# Minibinder mutations at the surface of a CdiI immunity protein domain

A histidine on a target helix marks this binding site, which also takes in several acidic side chains and a loop rich in hydrophobic ones. The target was the CdiI immunity protein domain-containing protein from Streptomyces buecherae, and the binder was a helical minibinder of 85 residues. All structures described here were predicted by computer, and each effect was calculated at the modelled interface rather than measured.

Target sequence: MDGAGVRTLTSLVRCEGGNVASLVERARVVSGGLIEEVVYFTRADAVDVLIQFLAGQLSADDFSDWAEAVHVLDTIGVEEDFDDLLIQFLFEISTPELFWEVNEDVGRRWLDRMRPSM

Starting binder sequence: SSKEAREFGKATIKVEDRIIEVGKTDPNVSPEDAEVLIKLMGNALMKYEPRNLEELLAVAKEHPEDFEKYAGVMIRVLNEVIAAQ

Folding the sequences together gives this model.
Amino acid sequence: MDGAGVRTLTSLVRCEGGNVASLVERARVVSGGLIEEVVYFTRADAVDVLIQFLAGQLSADDFSDWAEAVHVLDTIGVEEDFDDLLIQFLFEISTPELFWEVNEDVGRRWLDRMRPSM
Amino acid sequence: SSKEAREFGKATIKVEDRIIEVGKTDPNVSPEDAEVLIKLMGNALMKYEPRNLEELLAVAKEHPEDFEKYAGVMIRVLNEVIAAQ
Repeated sequence: MDGAGVRTLTSLVRCEGGNVASLVERARVVSGGLIEEVVYFTRADAVDVLIQFLAGQLSADDFSDWAEAVHVLDTIGVEEDFDDLLIQFLFEISTPELFWEVNEDVGRRWLDRMRPSM
Repeated sequence: SSKEAREFGKATIKVEDRIIEVGKTDPNVSPEDAEVLIKLMGNALMKYEPRNLEELLAVAKEHPEDFEKYAGVMIRVLNEVIAAQ
């Protein structure tokens, strides 16, 4: 994958630019069925996106759509030593119909779990 | 393991997608029935903490009451998705 593809995936994992549908679509295009992990989703990325959500900059539906894309794209790995935490986070946020409505209380609980004191 | 957890999450999403499709295509399962079954599956995920679809299938077979009248649909869909793996 070239540098533009890496930048596209990086923008997705950081949820940059305020247009989740565009981030997801571009990431799917550059991933193109590749199964090689190219970029890594980290606790710092999770914290940044949780802060966007809790600040009202990201709707619950967009947060869920973002989480699904990061969860299912094979080109996106997860940070070593935090993979169980990060995978569960992405799974739960992407599937509120299975778990919890994505609201402020859920966001705060996940933010507390992501921070270094955890 | 983390790889197993990721694969189980992905597989569970496929099951959910299949349940939604059944609610649109099976004359005996309404979209509303599919929504109920999805919630019952979520409850089972939290209650039994299965690690893979085979364990979730065993839950549905051993505790059909947790799926109310939809246990048969749940078992059918799980078998279909497992077979497609």

In the starting design, helix 1 of the binder supplied most of the contacts, running from target D83 and I87, past H71 and F91, to T95 and E97. Helix 2 lay against the target loop spanning E97 to W100. Each candidate carried one mutation and was compared with the working design, meaning the best design up to that point.

## The binder's ends and the F99 contact

Changing S to H at position 1 gave a large predicted loss. Binder S1, just ahead of helix 1, had only grazed target D84, yet with histidine the complex could not be modelled reliably. So faint a contact does not explain the size of the effect, and serine stayed.

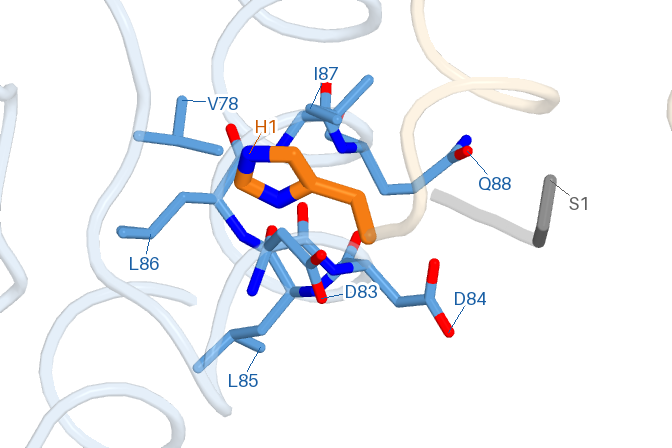
S to H at position 1, overlaid on the earlier design's pose, with the old side chain in gray, the new one in orange and target residues, including D83, D84 and I87, in blue. The close-ups each come from a single predicted structure, whose polar contacts are dashed; the discussion ignores those that don't recur across predictions.

L to I at position 45, in helix 2, produced a large predicted gain. The leucine had made only glancing contact with target L98 and F99, whereas isoleucine packed against F99. Elsewhere, binder I38 gained contact with target L98, and binder R6 added a hydrogen bond to the backbone of target V70. Isoleucine is the same size as leucine but branches closer to the backbone, so its shape probably seated helix 2 better on the loop. This candidate became the working design.

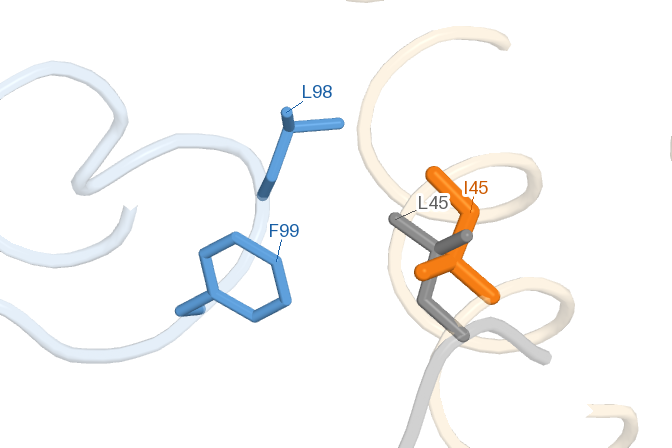
L to I at position 45, shown with target L98 and F99.

With N to E at position 79, the prediction was essentially unchanged. Neither side chain kept up any contact with the target from this spot in helix 4, which presumably left the added negative charge with little to act on. The mutation was not carried forward.

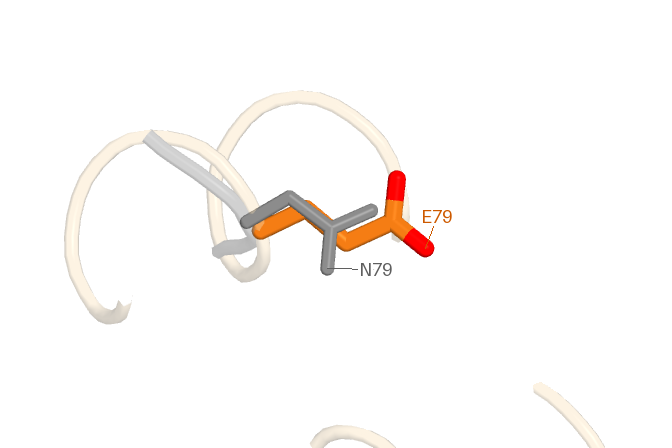
N to E at position 79, with no target residue near enough to draw.

## Helix 1 along H71, F91 and E97

The candidate with E to Y at position 16 showed a large predicted loss. Binder E16 had rested against target E97, an awkward pairing of negative charges, but tyrosine left the binder without a dependable placement. Removing the like charge was apparently not enough, and a bulky aromatic ring may be a poor match for this acidic patch. The working design kept E16.

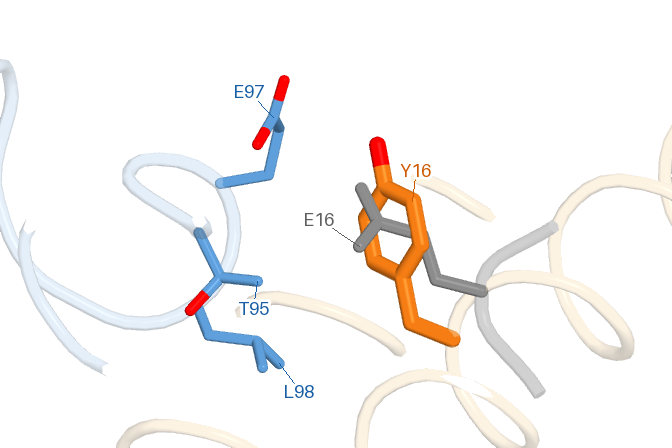
E to Y at position 16, beside target T95, E97 and L98.

I to Y at position 13 came out about even in the prediction. Isoleucine had packed against target E68 and T95. Tyrosine retained both, extended to target V72, F91 and S94, and formed hydrogen bonds with H71 and S94. The cost of accommodating a large ring and burying its hydroxyl may have offset these additions, a reminder that more contacts need not mean a better design. I13 was retained.

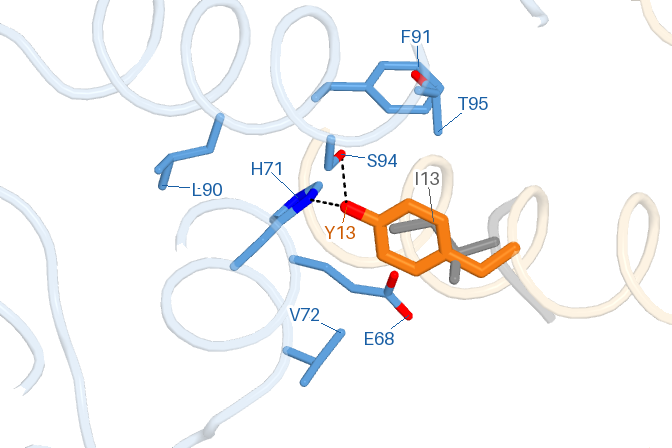
I to Y at position 13, among target E68, H71, V72, F91, S94 and T95.

A heavy predicted loss followed G to D at position 9. The glycine, in helix 1, had lightly brushed target H71 and F91, and the aspartate variant yielded no trustworthy model of the complex. Having no side chain, glycine probably let the helix approach those rings closely, while aspartate would have forced both bulk and charge into the gap. Glycine stayed.

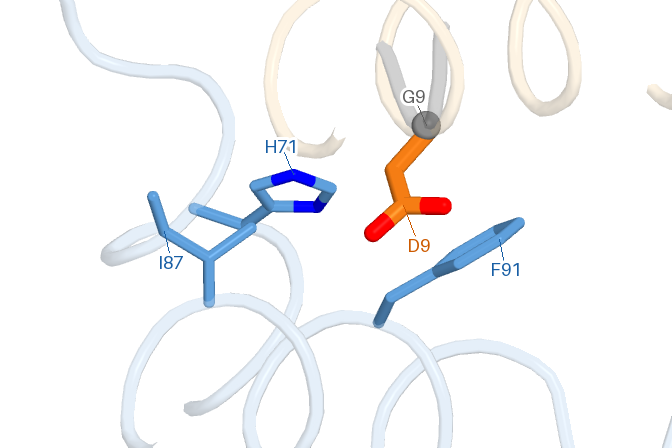
G to D at position 9, overlaid on the earlier design's pose, with target H71, I87 and F91.

R to Y at position 6 was expected to hurt badly. Binder R6 had hydrogen-bonded to the backbone of target V70, H71, L73 and I76 while lying against H71 and I87. With tyrosine, the binder's position became uncertain. Arginine ends in a group that can donate hydrogen bonds to several carbonyls at once, a role that a hydroxyl on a rigid ring seems unable to fill. The mutation was dropped.

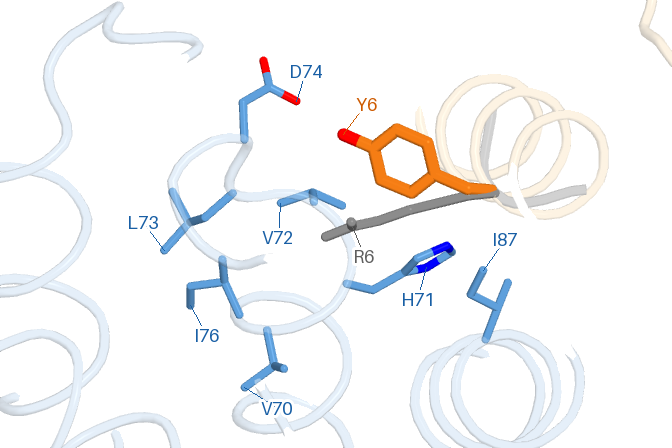
R to Y at position 6, overlaid on the earlier design's pose, with target V70, H71, L73, I76 and I87.

Shortening I to V at position 13 also brought a large predicted loss. Where isoleucine had reached target E68 and T95, valine gave no convincing bound arrangement. Since the larger tyrosine had been tolerated, the position may need a minimum reach to fill the space against the target, and valine's weaker preference for helices may have added to the cost. The working design was unchanged.

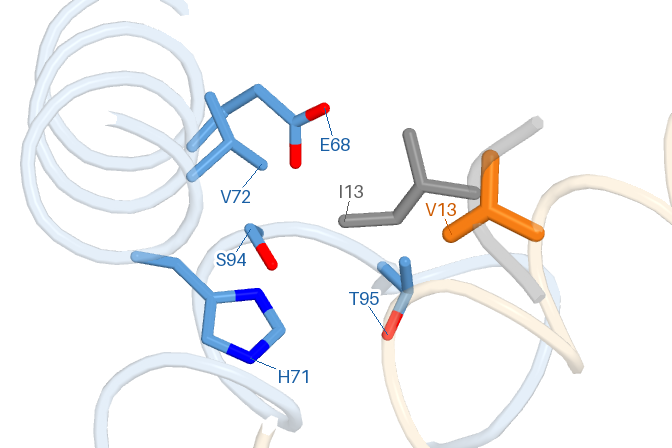
I to V at position 13, with target E68, H71, V72, S94 and T95.

## Helix 2 beside L98

I to N at position 38 was a predicted gain. Isoleucine had leaned on target E97 and L98. Asparagine kept only the L98 contact in this model, and binder E16 now touched L98 as well. A polar amide may sit more comfortably than a hydrocarbon next to the charged E97, although no new hydrogen bond appeared to support that reading. N38 joined I45 in the working design.

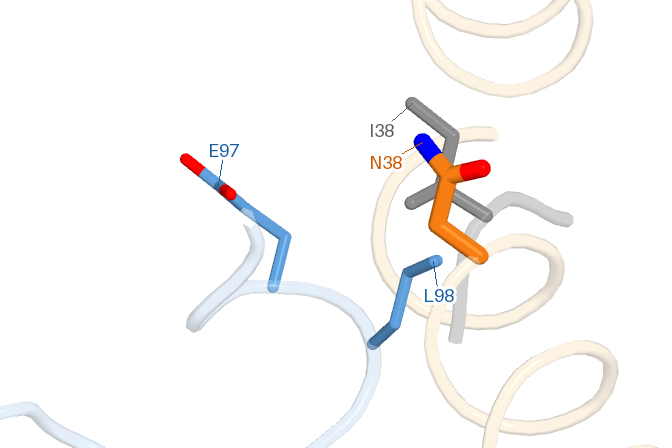
I to N at position 38, next to target E97 and L98.

## The N-terminal half of helix 1

Replacing R with F at position 6 led to a large predicted loss. Phenylalanine has no side-chain donor to reproduce the arginine's hydrogen bonds to the target backbone, and no reliable complex emerged. As with tyrosine, whatever packing a ring could offer target H71 and I87 seemed a poor substitute. R6 remained.

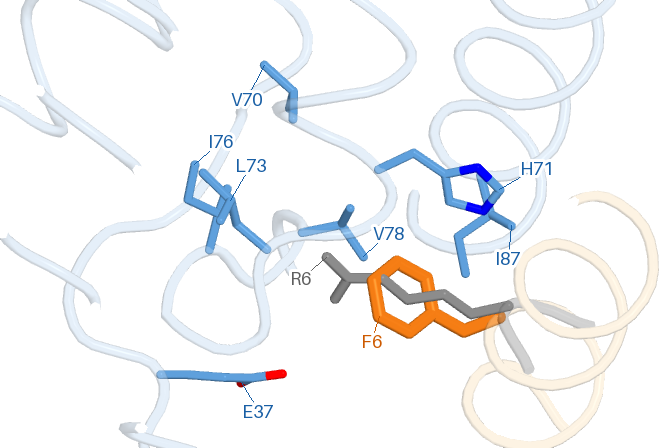
R to F at position 6, with target residues including V70, H71, L73, I76 and I87.

A to T at position 5 was expected to hurt. Both residues only skimmed target I87, but in the variant binder I45 lost its packing against target F99. Threonine is less favorable than alanine in a helix and may have shifted how the binder sat, though the local contacts showed no cause. Alanine was kept.

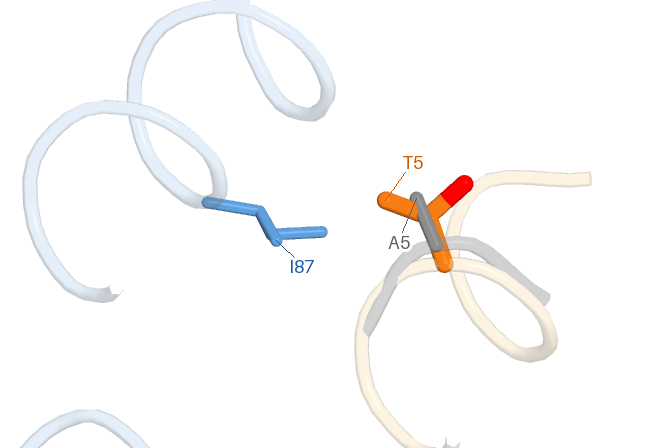
A to T at position 5, near target I87.

For S to A at position 1, the predicted loss was large. Serine had no lasting target contact in this working design, and alanine made only a marginal one with target D84. Farther away, binder R6 lost its packing against target H71 and its hydrogen bond to the L73 backbone, and binder I45 came off target F99. Serine often caps the start of a helix, which could explain why both histidine and alanine fared poorly, but this is only an inference. S1 stayed.

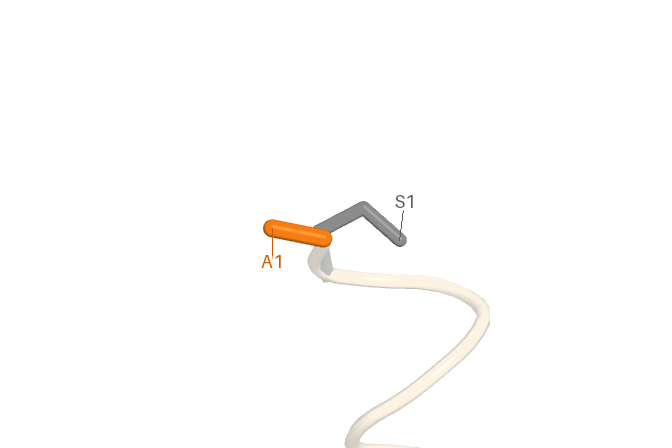
S to A at position 1, with no target residue within drawing range.

R to L at position 6 registered a steep predicted loss. Leucine suits a helix but is short and nonpolar, and the variant could not be placed on the target with any certainty. Aromatic and aliphatic replacements had now fared alike, suggesting that the arginine's reach and hydrogen bonds to the target backbone mattered more than hydrophobic contact alone. The candidate was set aside.

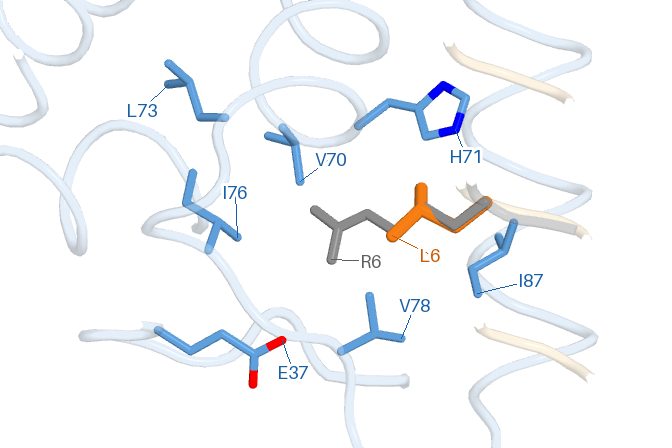
R to L at position 6, overlaid on the earlier design's pose, with target V70, H71, L73, I76 and I87.

Lengthening T to M at position 12 was expected to hurt considerably. Methionine preserved the threonine's contact with target F91 and also reached L98. However, binder R6 lost its hydrogen bond to the target L73 backbone, and binder I13 left target T95. Binder D17 moved away from the like-charged target E68, but binder E16 now pressed against target E97. The longer side chain may have nudged helix 1 out of its seat, and T12 was retained.

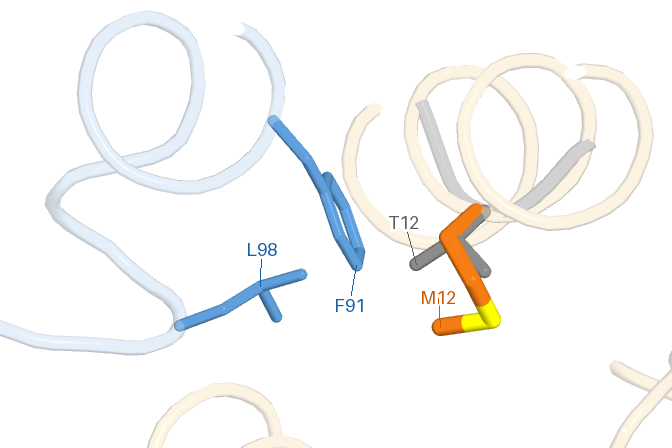
T to M at position 12, with target F91 and L98.

## Helix 1 and the acidic residues E68, D74 and E97

Reversing the charge with E to R at position 16 gave a large predicted gain. Glutamate had touched target L98 while sitting close to the negative E97. Arginine formed salt bridges with target E68 and E97, hydrogen-bonded to the backbone of S94, and lay along E97 and L98. The likely explanation is that repulsion became attraction, delivered by a side chain long enough to span the acidic patch. R16 entered the working design alongside N38 and I45.

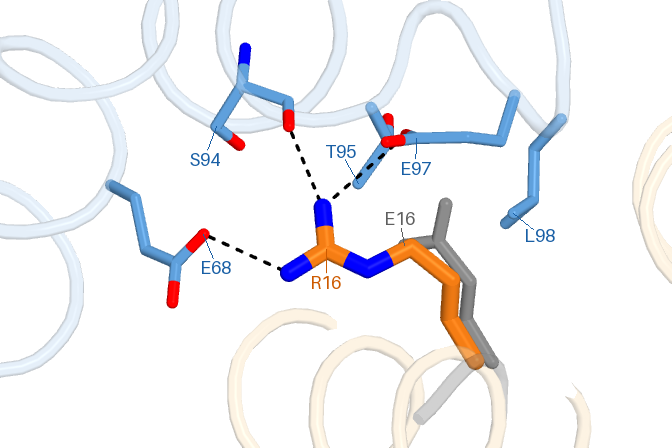
E to R at position 16, among target E68, S94, T95, E97 and L98.

G to A at position 23 was predicted to be neutral. Neither residue held a contact with the target from this far end of helix 1. Alanine generally stabilizes helices relative to glycine, but no benefit showed at the interface, and the mutation was not adopted.

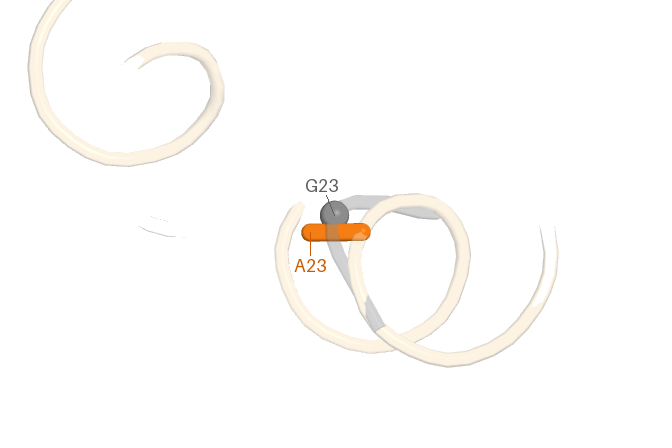
G to A at position 23, with no target residue close enough to show.

The mutation of K to Y at position 10 caused a large predicted loss. Tyrosine still packed against target V72, but the lysine's salt bridge with target D74 was gone. Binder S2 switched to a backbone hydrogen bond with target D83, and binder E7 and D17 no longer sat near the like charges of target D74 and E68, respectively. That relief apparently could not make up for the salt bridge, and K10 stayed.

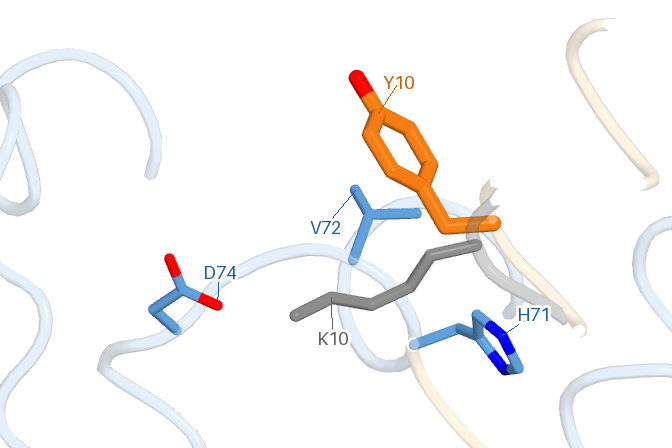
K to Y at position 10, with target H71, V72 and D74.

R to F at position 16 was expected to hurt severely. Phenylalanine kept the packing against target E97 and L98 but gave up the salt bridges and the hydrogen bond to the S94 backbone. The backbone of binder R6 also lost a hydrogen bond to target H71, and binder I13 and D17 drew away from target E68. Together with the earlier tyrosine result, this suggested that position 16 benefits from positive charge and hydrogen bonding more than from bulk. Arginine was kept.

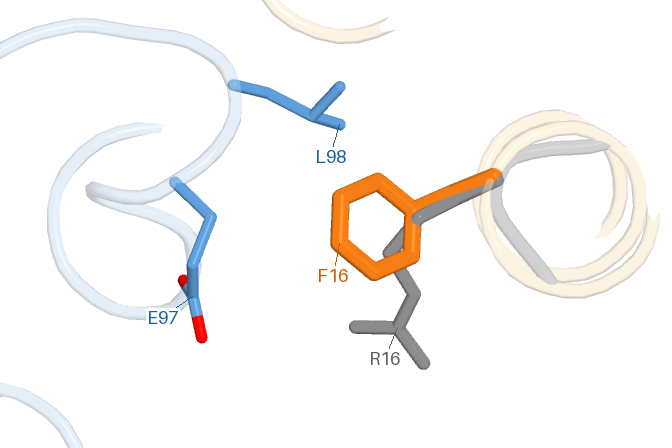
R to F at position 16, with the previous binder overlaid on the new pose, beside target E97 and L98.

## The interface as a whole

The best design overall combined L to I at position 45, I to N at position 38 and E to R at position 16. It showed a large predicted gain over the start, and its interface was modelled with confidence.

Final binder sequence: SSKEAREFGKATIKVRDRIIEVGKTDPNVSPEDAEVLNKLMGNAIMKYEPRNLEELLAVAKEHPEDFEKYAGVMIRVLNEVIAAQ

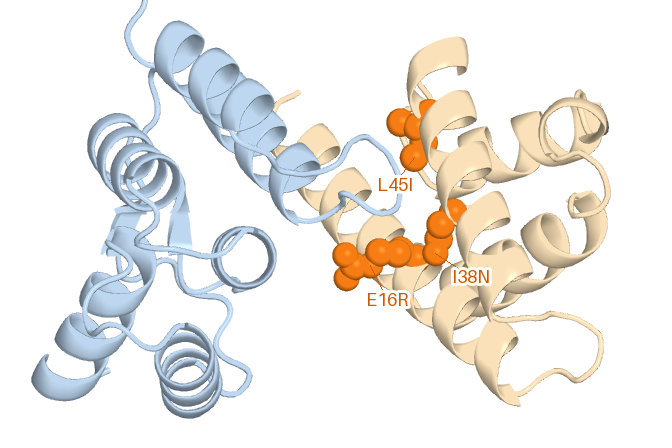
The whole final complex, with the target in pale blue, the binder in pale orange and the side chains that differ from the start as orange spheres.

Against this target, the predictions favored long, positively charged side chains along one face of binder helix 1. R6 hydrogen-bonded to the target backbone around H71, K10 paired with target D74, and R16 bridged target E68 and E97. Between them, the models preferred a close fit, with alanine at position 5, glycine at 9, threonine at 12 against target F91, and isoleucine at 13, where tyrosine did about as well. On helix 2, they favored a polar asparagine at position 38 beside target E97 and L98, and a branched, hydrophobic isoleucine at 45 against target F99.

The predictions argued against aromatic residues at binder positions 6, 10 and 16, leucine at 6, and a negative charge at 16. They also disfavored the larger side chains tried at positions 5, 9 and 12, the shorter one at 13, and both replacements for S1. Overall, they favored matching the target's acidic residues and backbone carbonyls over adding bulk to the interface.